User: The target is a DUF2007 domain-containing protein from Flavobacteriales: MFKILARFNTVIEADIIKLLLESEGIESTVLDENLSYTIGSTFSQGIRLQVKDEDYEKALKIYRKSQDFHDNDLDC

The starting binder is an antibody Fv: VH: QVQLVESGAEVKKPGSSVKVSCKASGGSSRNNDISWVRQAPGQGPEWMGGIDIKFGITKYAPKFQGRVTITADDFAGTVYMELSSLRSEDTAMYYCAKLFWGYVNDIGKVWGKGTTVTVSS VL: QSVLTQPPSVSAAPGQKVTISCSGSSSNIGKNLVSWYQQLPGTAPKLLIYDNDERPSGIPDRFSGSKSGTSATLGITGLQTGDEADYYCGTDGDSGGGYFVFGGGTKLTVL

Modelled complex:
Amino acid sequence: MFKILARFNTVIEADIIKLLLESEGIESTVLDENLSYTIGSTFSQGIRLQVKDEDYEKALKIYRKSQDFHDNDLDC
Amino acid sequence: QVQLVESGAEVKKPGSSVKVSCKASGGSSRNNDISWVRQAPGQGPEWMGGIDIKFGITKYAPKFQGRVTITADDFAGTVYMELSSLRSEDTAMYYCAKLFWGYVNDIGKVWGKGTTVTVSS
Amino acid sequence: QSVLTQPPSVSAAPGQKVTISCSGSSSNIGKNLVSWYQQLPGTAPKLLIYDNDERPSGIPDRFSGSKSGTSATLGITGLQTGDEADYYCGTDGDSGGGYFVFGGGTKLTVL
């Protein structure tokens, strides 16, 4: 089973975190598909980064710590 | 520093609805998640639901499903919580807070001061 | 009744140490990160511990957290009279829109 770790506006933002997780031995998947493929869809779920359930706690701690170090305006 | 400010206190009659606003200001805008938490006198806090404003994703606690609606005006940086079919047991302090989807520095650290909703006949 | 169970009260003398437990299940504490909150009378809850064992800036290291299986523990050493408060555990769920739930609370009395 998989969990969504975070949502992003851009693939670049997601890929940065994916690479960070990979450096810690955690596999993740960027879901970049357009969620508006049918008429009537009104919202995008964003660019999602998902991990396995078993990695979720470790991945979330890594992600949250990285947001502290990147408080110097990576996402303006 | 992010700050959260709820709208003013309200006195309501049973069976009516209340709509409370929470305006966010300052800090980073990277994560615009807001949760609503209430606390009845002498009781612990209860999570009612939350919204990821950026993506319009809402979640509600099962106890409040069907009575609570959380919406947002992303342009104004304002989140609304509407609780319908009010009963006397809905008398509580209502907080907005950043509990999900926030930066590590904002997680659980950012609470509004709360606003009272009193339901009395 | 809360799905996260805490003892209703604990007490200890100034300078001593106390632990507060939070018991849940495999579906909440077992797979989600735990946070702890202090609530002084008349105030909003204040975060003490997040991500099971991390302290926010400004929280002294005499506050600590841990998690094992489906239980979490808040530890407070060097008790001070100002620590007398209500303490709540909570699960911070999936950052993509999970559920949040608080424990029933523990009243700490410093005698």

Where does it sit?

Expert: The heavy-chain CDR-H2 loop rests against target Arg7, Gln45 and Gly46. The light chain lies along a target helix carrying Glu57, Leu60, Lys61, Arg64 and Lys65, and also reaches target Lys3. Numbering is sequential along each chain, with no antibody scheme applied. The structures, and the effect of every mutation, are computed predictions rather than measurements.

User: What happens with heavy-chain F100L and light-chain S57T?

Expert: The pair is computed to be about neutral, so the starting design remains the running best. Neither position holds a steady target contact before or after. The pose shifts and the backbone of light-chain Lys31 gains a hydrogen bond to target Lys3, with no clear benefit.

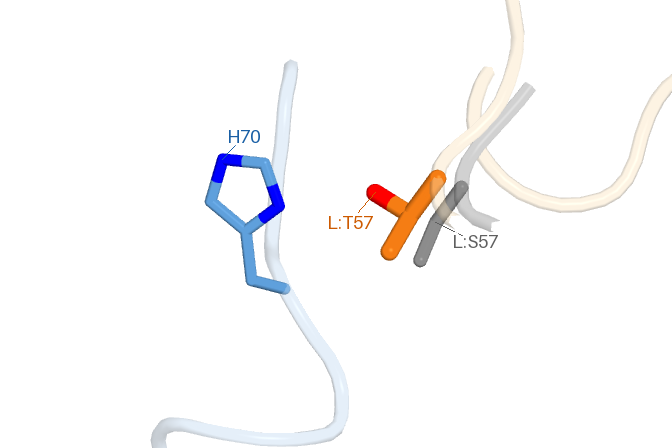
Light-chain S57T near target His70, with the old side chain gray, the new one orange and the target blue. Each close-up shows one of several predicted models, with close polar atoms joined by dashes; some don't hold up in repeat predictions, and the text doesn't count them.

User: And heavy-chain F100L with light-chain K31G?

Expert: This step is computed to be favorable and becomes the running best. Light-chain Lys31 only grazes target Lys3, Tyr56 and Glu57, whereas Gly31 hydrogen-bonds to Lys3 through its backbone in a shifted pose. Heavy-chain Leu100 brushes target Arg64, where Phe100 had no steady contact. Removing a positive charge beside target Lys3 may help, though neither mutation is seen alone.

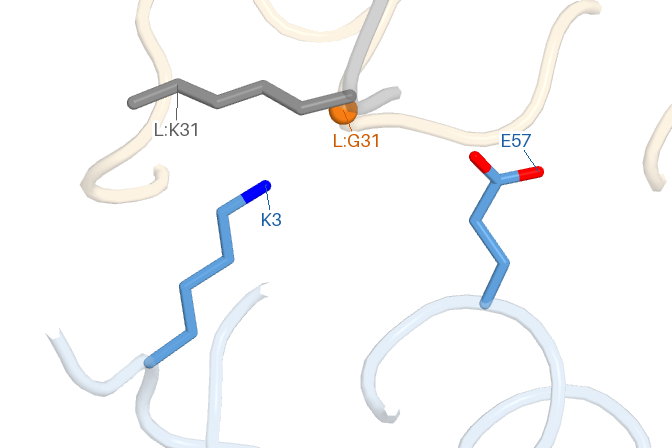
Light-chain K31G with target Lys3 and Glu57.

User: What about heavy-chain W101G/I107V?

Expert: The result is computed to be favorable, and both mutations join the running best. Neither heavy-chain Trp101 nor Ile107 has a steady target contact, nor does the new Val107, but the backbone of Gly101 hydrogen-bonds to target Arg64.

The pose shifts, and more of the heavy chain engages. Asp52 forms a salt bridge with target Arg7, Asp106 forms one with target Arg64, and Tyr103 makes a backbone-to-backbone hydrogen bond with target Leu5. Shedding the bulky tryptophan plausibly lets CDR-H3 settle closer, although the valine may contribute too.

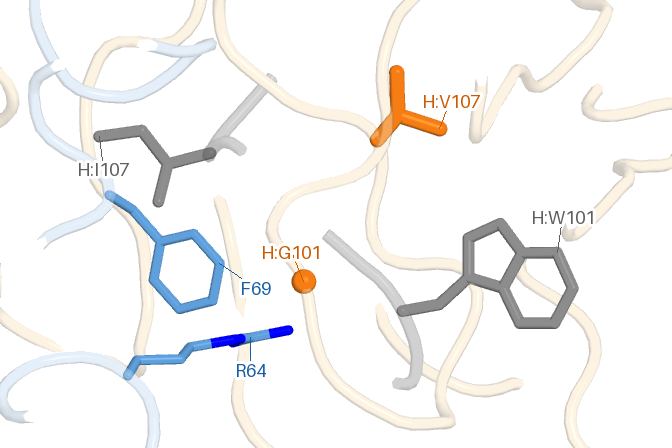
Heavy-chain W101G/I107V with target Arg64 and Phe69, the old binder laid onto the new pose.

User: How does heavy-chain G108S/K109V fare?

Expert: It is computed to be strongly unfavorable, with no reliable placement on the target. In the running best, heavy-chain Lys109 packs against target Leu74, and Gly108 has no steady contact. Valine may be too short to reach the target's acidic tail, or the loop may need glycine's flexibility.

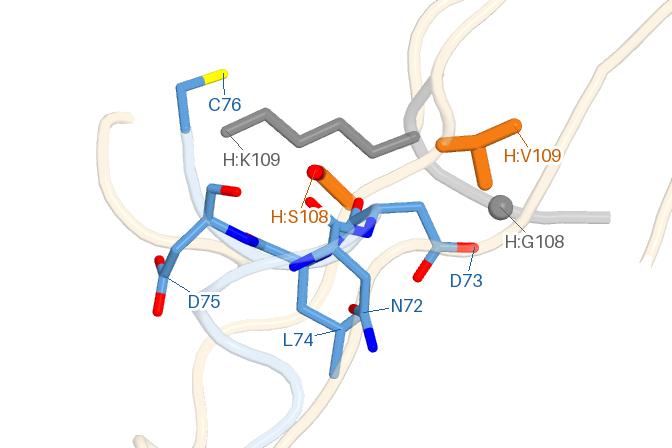
Heavy-chain G108S/K109V near target Asp73, Leu74 and Asp75, the variant laid onto the earlier pose.

User: What does heavy-chain L99F with light-chain N32S do?

Expert: The computed effect is negligible, and neither is kept. Heavy-chain Leu99 just brushes target Asp73, while Phe99 has no steady contact. Light-chain Asn32 skims target Lys3, Tyr56 and Glu57, and Ser32 skims only Glu57. With such light contacts, there seems little to lose.

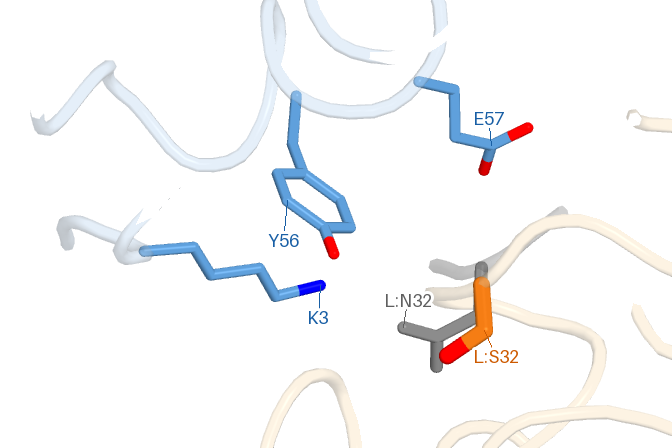
Light-chain N32S with target Lys3, Tyr56 and Glu57.

User: And heavy-chain L99E?

Expert: This mutation is computed to be favorable and is carried forward. Heavy-chain Glu99 gives up leucine's faint touch on target Asp73 and makes no steady contact of its own. Elsewhere, light-chain Glu54 now packs against target Lys61. An extra negative charge might suit this basic helix, but the contacts don't really explain the gain.

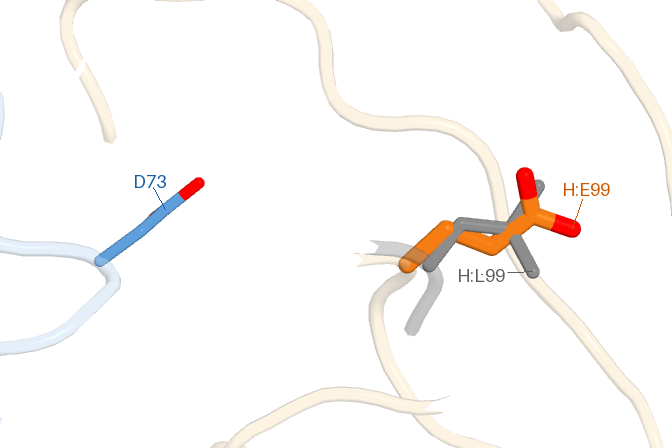
Heavy-chain L99E near target Asp73.

User: What comes of heavy-chain G102F?

Expert: It is computed to be very unfavorable, so the running best stands. Heavy-chain Gly102 lies lightly against target Leu5, Ala6, Leu60 and Tyr63, where a strand meets the helix. With phenylalanine, no dependable pose emerges. Those hydrophobic neighbors could suit a ring chemically, but there is probably no room for one.

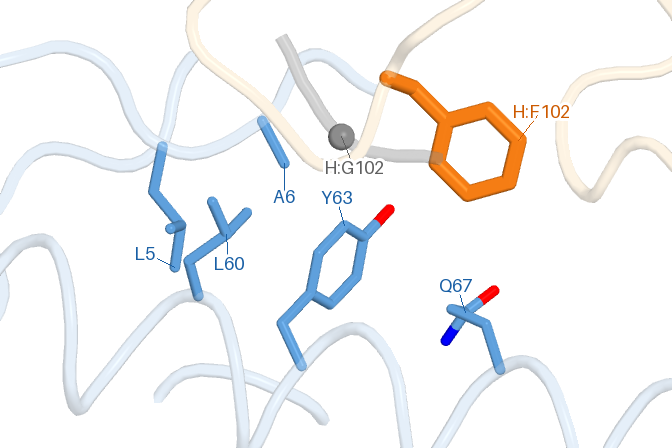
Heavy-chain G102F with target Leu5, Ala6, Leu60, Tyr63 and Gln67.

User: How about heavy-chain L100I?

Expert: The swap is computed to be strongly unfavorable and is dropped. In the running best, heavy-chain Leu100 packs against target Arg64 and Leu74, whereas Ile100 holds no steady contact. The pose shifts, light-chain Tyr50 loses its packing on target Leu74, and light-chain Glu54 loses its packing on target Lys61. Isoleucine is the same size but branches closer to the backbone, so shape appears to matter here beyond hydrophobicity.

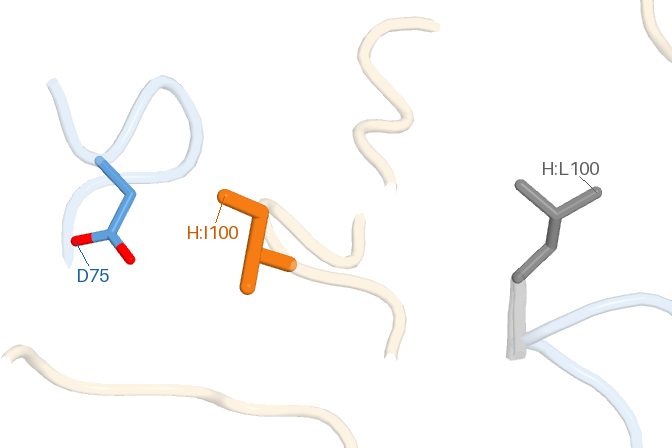
Heavy-chain L100I near target Asp75, the old binder laid onto the new pose.

User: What happens with heavy-chain N32S/G101F?

Expert: Together they are computed to be highly unfavorable, leaving the binder's position uncertain, and neither is kept. Heavy-chain Asn32 has no steady target contact to lose, while Gly101 supplies the backbone hydrogen bond to target Arg64. That makes phenylalanine's bulk the likelier cause, though this pair cannot show it.

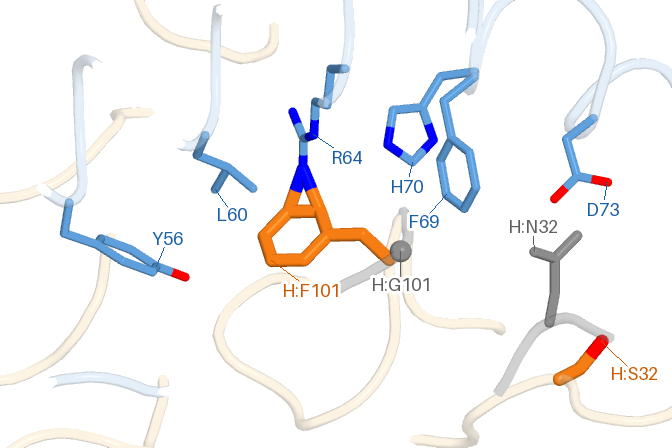
Heavy-chain N32S/G101F with target Tyr56, Leu60, Arg64 and Phe69.

User: And heavy-chain K54R with light-chain S57A?

Expert: This step is computed to make little difference, and the running best stays. Heavy-chain Lys54 grazes target Asn9, whereas Arg54 hydrogen-bonds to the backbone of target Arg7. At light-chain position 57, a backbone-to-backbone hydrogen bond moves from target Leu74 to Asp73; such a bond needs no serine hydroxyl. Heavy-chain Phe55 gains packing on target Asn9 while light-chain Glu54 loses it on target Lys61, so gains and losses may cancel.

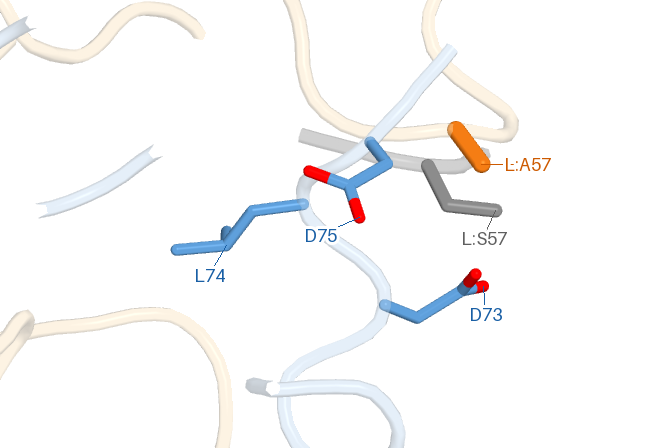
Light-chain S57A with target Asp73, Leu74 and Asp75.

User: What about heavy-chain I57L with light-chain L33A?

Expert: The combination is computed to be sharply unfavorable, yields no trustworthy pose and is set aside. In the running best, heavy-chain Ile57 packs against target Arg7, and light-chain Leu33 against target Glu57, Leu60 and Lys61. Alanine would cover much less of that helix, and leucine would reshape the contact with Arg7. Either could be responsible.

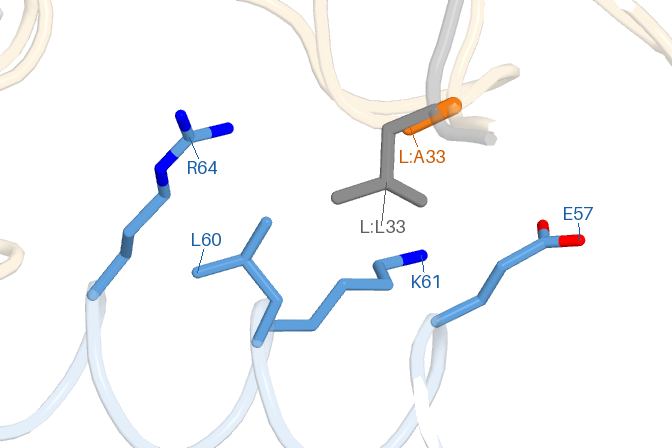
Light-chain L33A with target Glu57, Leu60, Lys61 and Arg64, the variant laid onto the earlier pose.

User: How does heavy-chain G101R fare?

Expert: It is computed to be strongly unfavorable, and glycine stays. No reliable pose replaces the one in which heavy-chain Gly101 hydrogen-bonds to target Arg64. Arginine would bring like charges together, but the uncharged phenylalanine variant also fares poorly, and the earlier tryptophan goes with a different pose. The common thread seems to be that this arrangement leaves no space for a large side chain.

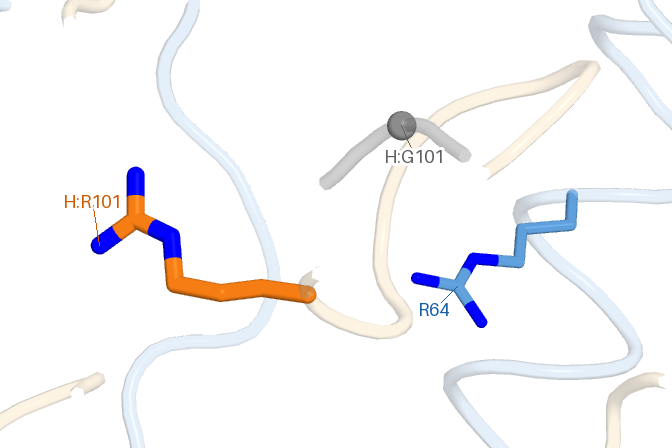
Heavy-chain G101R with target Arg64, the variant laid onto the earlier pose.

User: What does heavy-chain Y103M with light-chain S57R do?

Expert: The computed effect is very unfavorable, with no convincing placement, so neither is kept. Heavy-chain Tyr103 packs against target Ile4, Leu5 and Arg7 and pairs its backbone with Leu5, while light-chain Ser57 pairs its backbone with target Leu74. Methionine lacks the flat ring that covers the strand, and arginine is far larger than the serine, threonine or alanine seen at light-chain 57. The two effects cannot be separated.

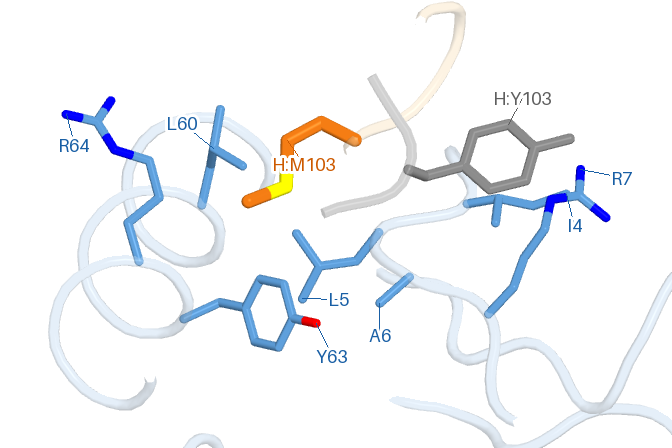
Heavy-chain Y103M with target Ile4, Leu5, Ala6 and Arg7.

User: And light-chain L33I?

Expert: This one is computed to be unfavorable, and leucine stays. Light-chain Ile33 still packs against target Glu57 and Leu60 but no longer against Lys61, and light-chain Asp51 loses its backbone hydrogen bond to that same lysine. Leucine's shape seems to span this stretch of helix better.

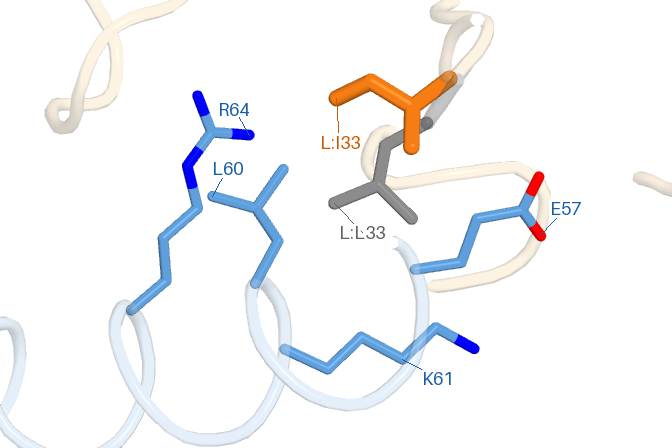
Light-chain L33I with target Glu57, Leu60, Lys61 and Arg64.

User: What comes of heavy-chain R30N/D106S?

Expert: The pair is computed to be roughly neutral, leaving the running best unchanged. Heavy-chain Arg30 packs against target Gln67 and hydrogen-bonds to its backbone, whereas Asn30 uses its own backbone to bond to target Asp71. Heavy-chain Ser106 only brushes target Arg64, where Asp106 makes a salt bridge. Light-chain Asn32 also loses a hydrogen bond to target Lys3, and light-chain Glu54 its packing on target Lys61. The contacts don't explain why these losses cost so little.

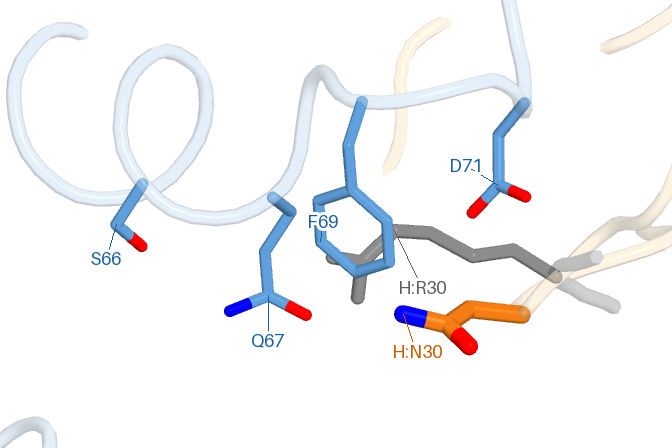
Heavy-chain R30N with target Ser66, Gln67, Phe69 and Asp71.

User: Which design is best overall?

Expert: The one carrying heavy-chain L99E/F100L/W101G/I107V and light-chain K31G: VH: QVQLVESGAEVKKPGSSVKVSCKASGGSSRNNDISWVRQAPGQGPEWMGGIDIKFGITKYAPKFQGRVTITADDFAGTVYMELSSLRSEDTAMYYCAKELGGYVNDVGKVWGKGTTVTVSS VL: QSVLTQPPSVSAAPGQKVTISCSGSSSNIGGNLVSWYQQLPGTAPKLLIYDNDERPSGIPDRFSGSKSGTSATLGITGLQTGDEADYYCGTDGDSGGGYFVFGGGTKLTVL

It is computed to be far more favorable than the start, though its predicted interface is only moderately confident.

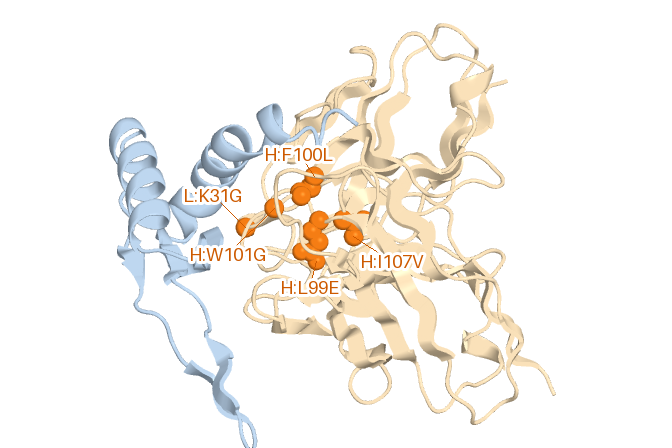
The final complex, with the target pale blue, the binder pale orange and side chains that differ from the start as orange spheres.

User: So what does this target want from a binder?

Expert: The predictions favor acidic side chains facing its basic residues. Light-chain Asp51, Asp53 and Glu54 together pair with target Lys61, Arg64 and Lys65, and heavy-chain Asp52 with target Arg7, while light-chain Lys67 answers target Glu57. Heavy-chain Asp106 also pairs with target Arg64 but appears replaceable, and heavy-chain Glu99 is favored without a steady contact.

They also favor closely fitted packing: leucine at heavy-chain 100 against target Arg64 and Leu74, and at light-chain 33 across the helix. Heavy-chain Tyr103 on the strand, Phe55 and Ile57 on target Arg7, and Lys109 by the tail look worth keeping, though none is changed alone. Glycine is favored at heavy-chain 101 and 102, and probably light-chain 31, where the backbone approaches the target.

The predictions argue against bulky side chains at heavy-chain 101 and 102, and against isoleucine in place of either packing leucine.